# Mutating a helical minibinder against a YbjN domain

A histidine sits on a strand of this target, a YbjN domain-containing protein from a Caldilineaceae bacterium. With a serine and two leucines, it formed the surface under a phenylalanine of the 64-residue starting binder.

Target: MELAATYPFYAEFSLLRDLILHHASAELEPVTGVTMHYGLPDFRLTWHNIRVIGLHPSPKGVSLLLEFRKFMAHPELYDADAINQFEDACGTLITNKNGLFVLRNVDDVDGEYLETYIAVGMRLHLDYLRRTHPSLA

Starting binder: MTPAERRRARRRRRARAFDILERILERAEANGNERVVTWVFDFLEKVNLENVSIEGLERFLREV

Predicted starting complex, target first:
Amino acid sequence: MELAATYPFYAEFSLLRDLILHHASAELEPVTGVTMHYGLPDFRLTWHNIRVIGLHPSPKGVSLLLEFRKFMAHPELYDADAINQFEDACGTLITNKNGLFVLRNVDDVDGEYLETYIAVGMRLHLDYLRRTHPSLA
Amino acid sequence: MTPAERRRARRRRRARAFDILERILERAEANGNERVVTWVFDFLEKVNLENVSIEGLERFLREV
């Protein structure tokens, strides 16, 4: 028996991980954590060791962490179409005020909005990181 | 202080608290400290970052 198959939210973890990897730009480095929950590690996508987005397999659901408040504090600095797309997706996903979205069931989310949240959110977060760390860009 | 100034101050406090938590998370991940990793995610799920002690988080970061 695969240990990952016993995790109640394995399908949710796999969906989120696959969307992240599918939309990752070549600049981003996937990192798996050294600690395991139900045979699944924490997973993150980084830019120069700075987290862009991350997954945590928890007992209550899969936590997706994307800190959007930093780039949304100054939306005029970014591509307007990207900001509008992200706002639309964010409004349909119930993230908490800290940028954490917890997925408990693949059927609870509109797949197109989830994909947009991840893809556009990673792009905006990376743009934010380039702007705030110009020596690394 | 005006309402706009208060909103900006809350955003700055939240952003600073998040930055410290992110550093705590990065260190815990690097060290394989599963307990702290889980704690950070639980904390982010439950706590309004406008209300946290920045000094307390900085102290915790030094200990991680």

All structures and binding outcomes here were computed, and none was measured. Each round mutated the incumbent, the best binder so far, and was judged against it.

## Round 1: D19E/G32S/E34L/L44N

On the binder, D19 paired with target K70, G32 grazed V34 and T35, E34 hydrogen-bonded to H37, and L44 rested on L65. The computed result was much weaker binding, with no reliable pose. A polar asparagine may suit the greasy L65 poorly, though any of the mutations could have contributed.

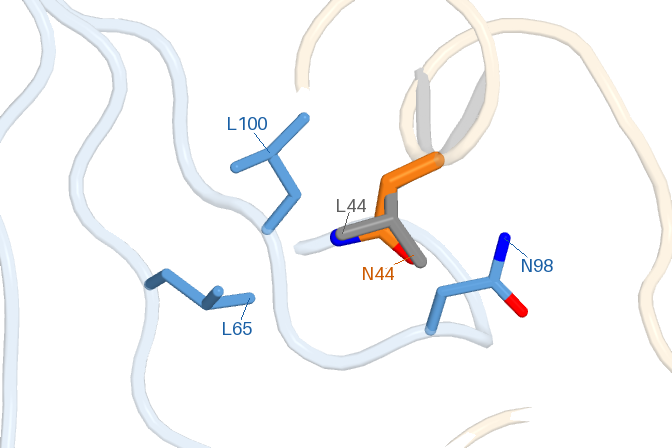
L44N overlaid on the earlier pose, with the old side chain gray, the new one orange, and target L65, N98 and L100 blue. The close-ups each come from a single predicted structure, whose polar contacts are dashed; some don't hold up in repeat predictions, and the text doesn't count them.

## Round 2: E22K/F41N

Binder E22 formed a salt bridge with target K70, while F41 covered H56, S63, L65 and L100. Put simply, the variant was predicted to stick less tightly. Its placement was uncertain, but facing lysine with lysine and removing a large hydrophobic ring were both plausible costs.

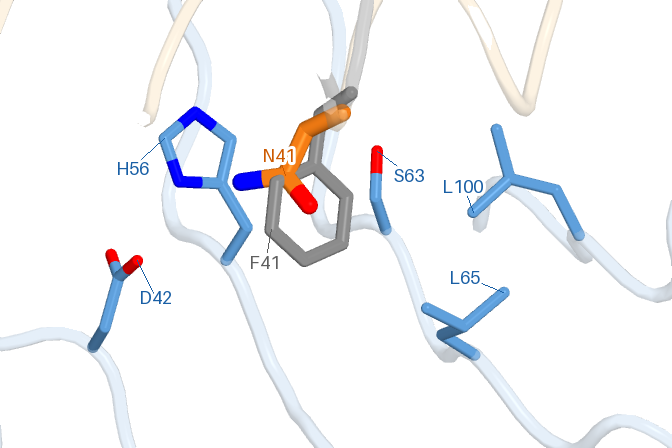
F41N overlaid on the earlier pose, near target H56, S63, L65 and L100.

## Round 3: E29Y/T38D

Binder E29 paired with target R44 and R51 but lay near the like-charged D42, and T38 brushed H37 and H56. With these mutations the modelled interaction was favoured, and the variant became the incumbent.

Y29 packed against target D42 and R44 and hydrogen-bonded to D42, D38 hydrogen-bonded to H56, and binder E22 picked up R51. Tyrosine probably relieved the repulsion between acids while offering a ring to the arginine, although D38 may share the credit.

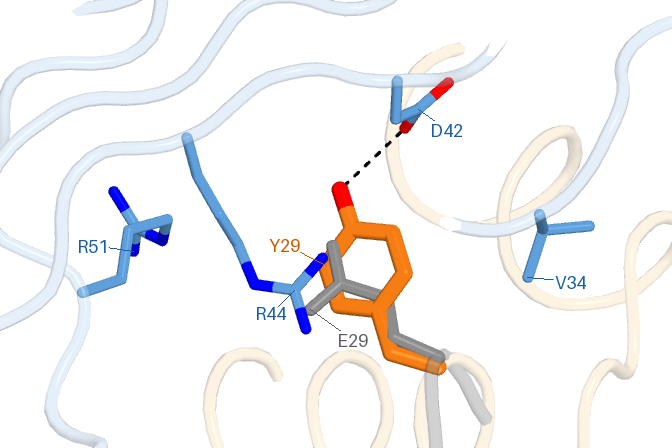
E29Y beside target D42, R44 and R51.

## Round 4: F18Y/E22A/Y29Q/F41Y

Binder F18 lay on target L65 and E67, E22 bridged R51 and K70, Y29 met D42 and R44, and F41 covered the H56 patch. Binding was computed to weaken.

Both new tyrosines kept the old contacts, and Q29 hydrogen-bonded to target D42, R44 and R51, but A22 held nothing steadily. The lost salt bridges may have outweighed the added hydrogen bonds.

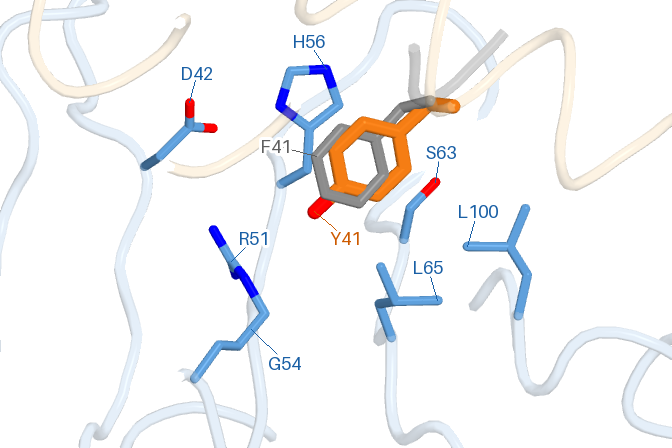
F41Y among target H56, S63, L65 and L100.

## Round 5: R14E/E22P/Y29F/L44Y

Binder R14 lay against target R69, E22 held R51 and K70, Y29 bonded to D42, and L44 touched L65 and N98. This set was expected to stick far less tightly, and no dependable pose emerged. Proline probably disturbed the first helix as well as removing a charge, and phenylalanine lacks tyrosine's hydrogen-bonding hydroxyl.

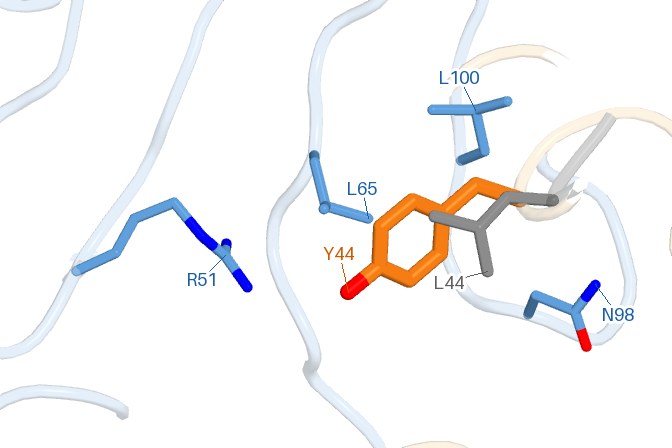
L44Y overlaid on the earlier pose, near target L65, N98 and L100.

## Round 6: D19E/E26Q/D38L/E45G

Of these binder acids, D19 paired with target K70, E26 skimmed R44 and R51, D38 bonded to H56, and E45 met L100 and R104. The predicted interaction was strongly disfavoured.

Q26 reached the backbone of target N49 and L38 leaned on H37, but the links to K70, H56 and R104 from these positions vanished. Stripping acids from a largely basic site likely hurt, and glycine may have loosened the second helix.

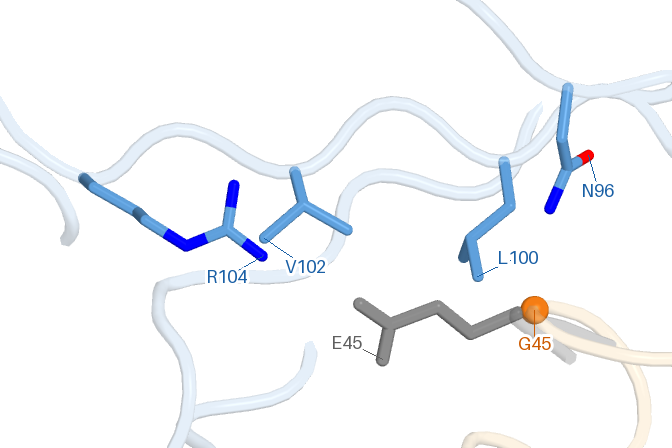
G45, from E45G, near target N96, L100, V102 and R104.

## Round 7: Y29V/N48E

Binder Y29 sat on target D42 and R44, while N48, in a loop, hardly reached K97. The calculation gave much weaker binding.

E48 gained a salt bridge to target K97, but V29 touched only G33. Valine is short, lacks a hydroxyl and is less at home in a helix, so I suspect that losing the tyrosine dominated.

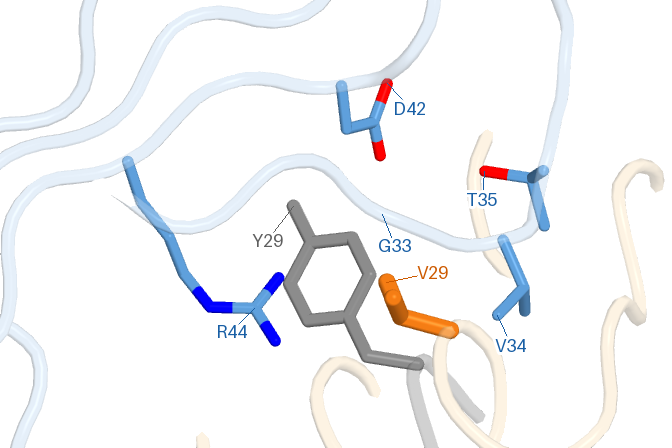
Y29V with target G33, D42 and R44.

## Round 8: E34Y/N48Q

Binder E34 packed on target T35 and M36 and bonded to the M36 backbone, and N48 lay at the edge of K97. In short, the pair was predicted to loosen the binder's grip.

Q48 settled against target K97, but Y34 only grazed M36, and binder R14 and F18 shifted their contacts. The bulky ring may have fitted this target loop poorly.

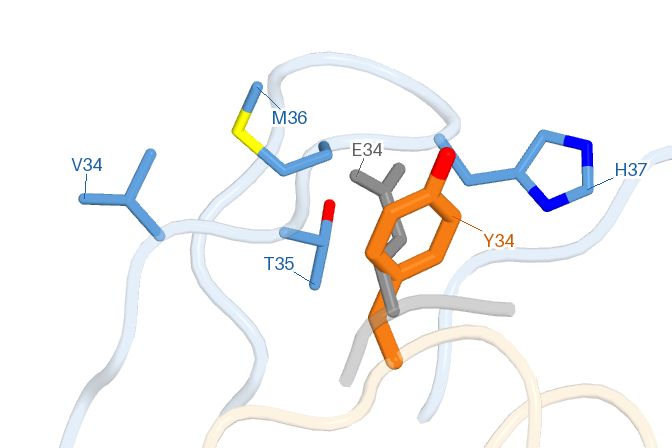
E34Y beside target V34, T35, M36 and H37.

## Round 9: R14L/L25F/L44I/L49K

Binder R14 touched target R69, L25 brushed R51, L44 met L65 and N98, and L49 lay on N98. Under these mutations, the modelled interaction was heavily disfavoured.

The binder adopted a different pose: F25 took over the target's H56, S63 and L65, while I44 moved to F101 and V102. The new phenylalanine may have competed for the patch that F41 had occupied.

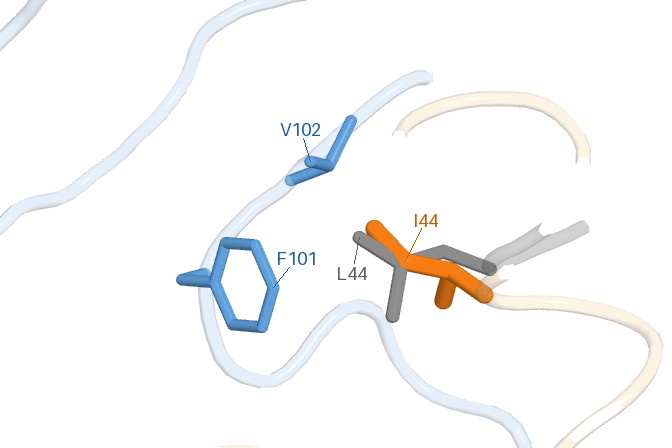
L44I near target F101 and V102, with the old binder overlaid on the new pose.

## Round 10: E26D/F43M/S53D/E55A

Binder E26 only skimmed target R44 and R51, and the other positions had no lasting target contact. Tighter binding was computed, making this the new incumbent.

D26 formed a salt bridge with target R51, M43 grazed N98, and D53 and A55 stayed out of contact. The shorter acid may have presented its charge better, though indirect effects of the other mutations cannot be excluded.

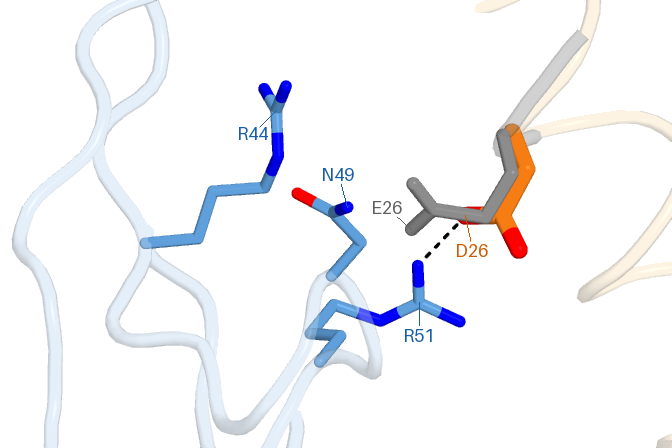
E26D near target R44, N49 and R51.

## Round 11: F18K/Y29L/F41W/L44G

Binder F18 and L44 both rested on target L65, F41 spanned the H56 patch, and Y29 held D42 and R44. The prediction was a far looser grip, without a trustworthy pose. Changing all the residues that covered L65 together probably dismantled the hydrophobic centre.

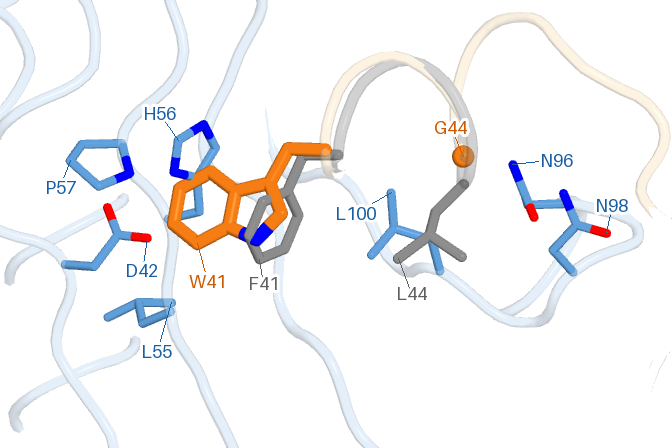
F41W and L44G overlaid on the earlier pose, near target H56, N96, N98 and L100.

## Round 12: L25R/F41W/L44F/K46I

Binder L25 brushed target R51 and L65, F41 and L44 packed on L65, and K46 lay near the like-charged K60. Interaction was predicted to be sharply disfavoured, and placement was again unreliable. The larger rings may have crowded each other, and R25 could have repelled target R51.

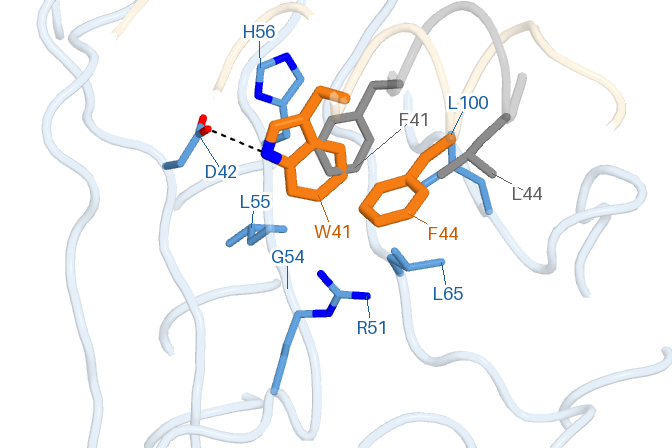
F41W and L44F with target H56, L65 and L100.

## Round 13: F18Y/E22K/Y29D/D42W

Binder F18 touched target L65 and E67, E22 paired with R51 and K70, and Y29 bonded to target D42. The binder's own D42 had no steady partner. Computed binding fell steeply, with no convincing pose. In the old arrangement, K22 would face bases and D29 an acid, so charge mismatch was a likely cause.

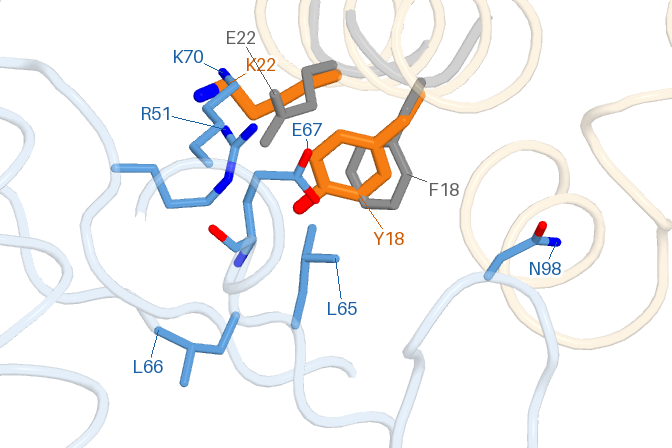
E22K and F18Y overlaid on the earlier pose, near target R51, L65, E67 and K70.

## Round 14: E22S/D38M/F41L/L49F

Binder E22 bridged target R51 and K70, D38 bonded to H37 and H56, F41 covered its patch, and L49 touched N98. This variant was expected to hold on less well.

S22 hydrogen-bonded to target R51 and E67, M38 lay on H37 and S58, and F49 kept N98. L41 retained only H56, suggesting that leucine was too small to span the patch.

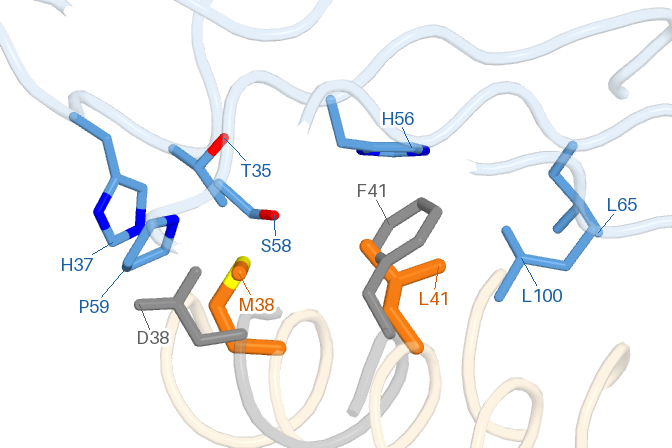
F41L and D38M around target H37, H56, S58 and L65.

## Round 15: E22D/L25R/E34L/E45Q

Binder E22 paired with target R51 and K70, L25 grazed R51 and L65, E34 touched M36, and E45 paired with R104. The modelled interaction was greatly disfavoured, and no pose could be trusted. Removing acids while adding an arginine probably suited this basic surface badly.

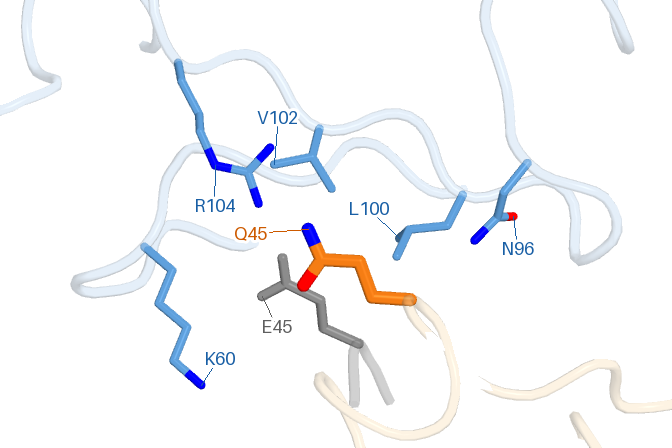
E45Q near target N96, V102 and R104.

## Round 16: F18Q/E34Y/D38A/F41M

Binder F18 lay on target L65 and E67, E34 on M36, D38 on H37 and H56, and F41 across its patch. Much weaker binding was computed.

Q18 bonded to target R69 and Y34 touched T35, but A38 lost the histidine hydrogen bonds and M41 kept only H56. Binder E22 also lost its salt bridges. As with leucine, reduced coverage at position 41 probably contributed.

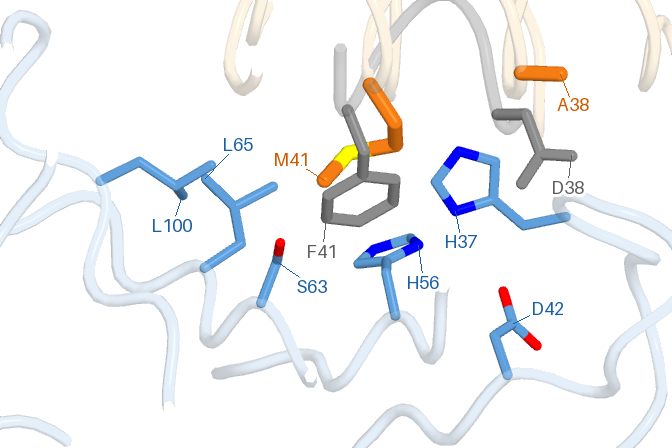
F41M and D38A near target H37, H56, L65 and L100.

## Round 17: R16I/F18L/E34A/V47D

Binder R16 had no steady contact, F18 touched target L65 and E67, E34 touched M36, and the V47 backbone bonded to N98. The variant was predicted to stick more tightly and became the incumbent.

L18 moved onto target R69 and N98, A34 rested on V34, and D47 packed against N96 and K97, bonding to the K97 backbone. I16 stayed out of contact, while binder E22 traded its R51 salt bridge for one with R69. Smaller side chains at 18 and 34 may have let the helices settle, but no mutation was tested alone.

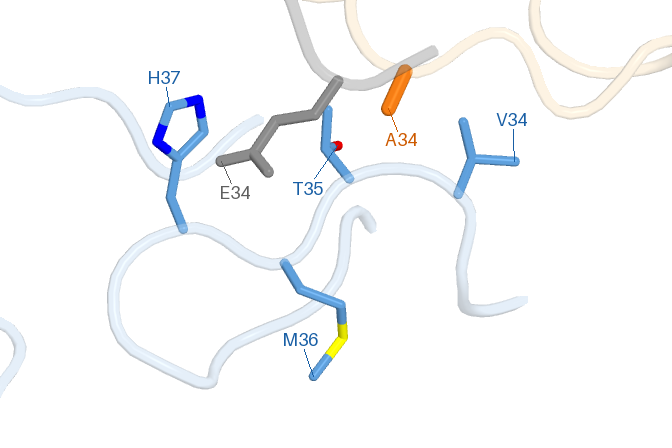
E34A beside target V34, T35, M36 and H37.

## The resulting binder

The best design combined rounds 3, 10 and 17. It had a confidently modelled interface and far better predicted binding than the start.

Final binder: MTPAERRRARRRRRAIALDILERILDRAYANGNARVVDWVFDMLEKDNLENVDIAGLERFLREV

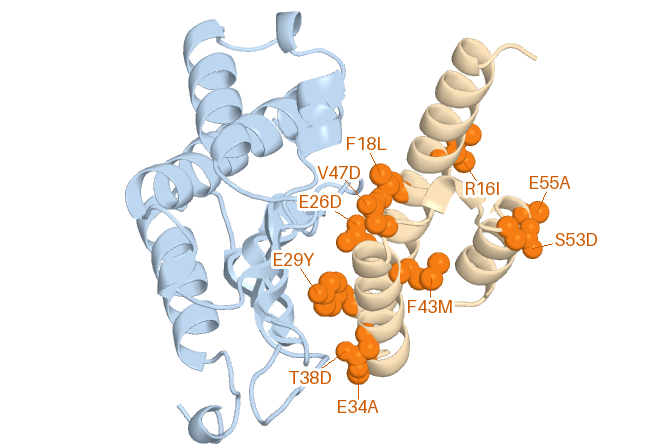
The final complex, with the target pale blue, the binder pale orange, and side chains that differ from the start as orange spheres.

## What this target wants

The predictions favour a hydrophobic centre, with binder F41 across target H56, S63, L65 and L100. Beside it, L44 packs on L65 while its backbone bonds to N96 and N98. Every variant replacing either residue fared worse, although always alongside other mutations.

Around that centre, the models favour acids: binder E22 for target R69 and K70, D26 for R51, D38 for H37 and H56, E45 for R104, and D47 against N96 and K97. Tyrosine suits binder position 29, where target D42 and R44 present opposite charges. Leucine at 18 and alanine at 34 were sufficient.

The predictions argue against positive charge at binder positions 22 and 25, bulk at 34, resizing 41 or 44, and proline or glycine within the contacting helices.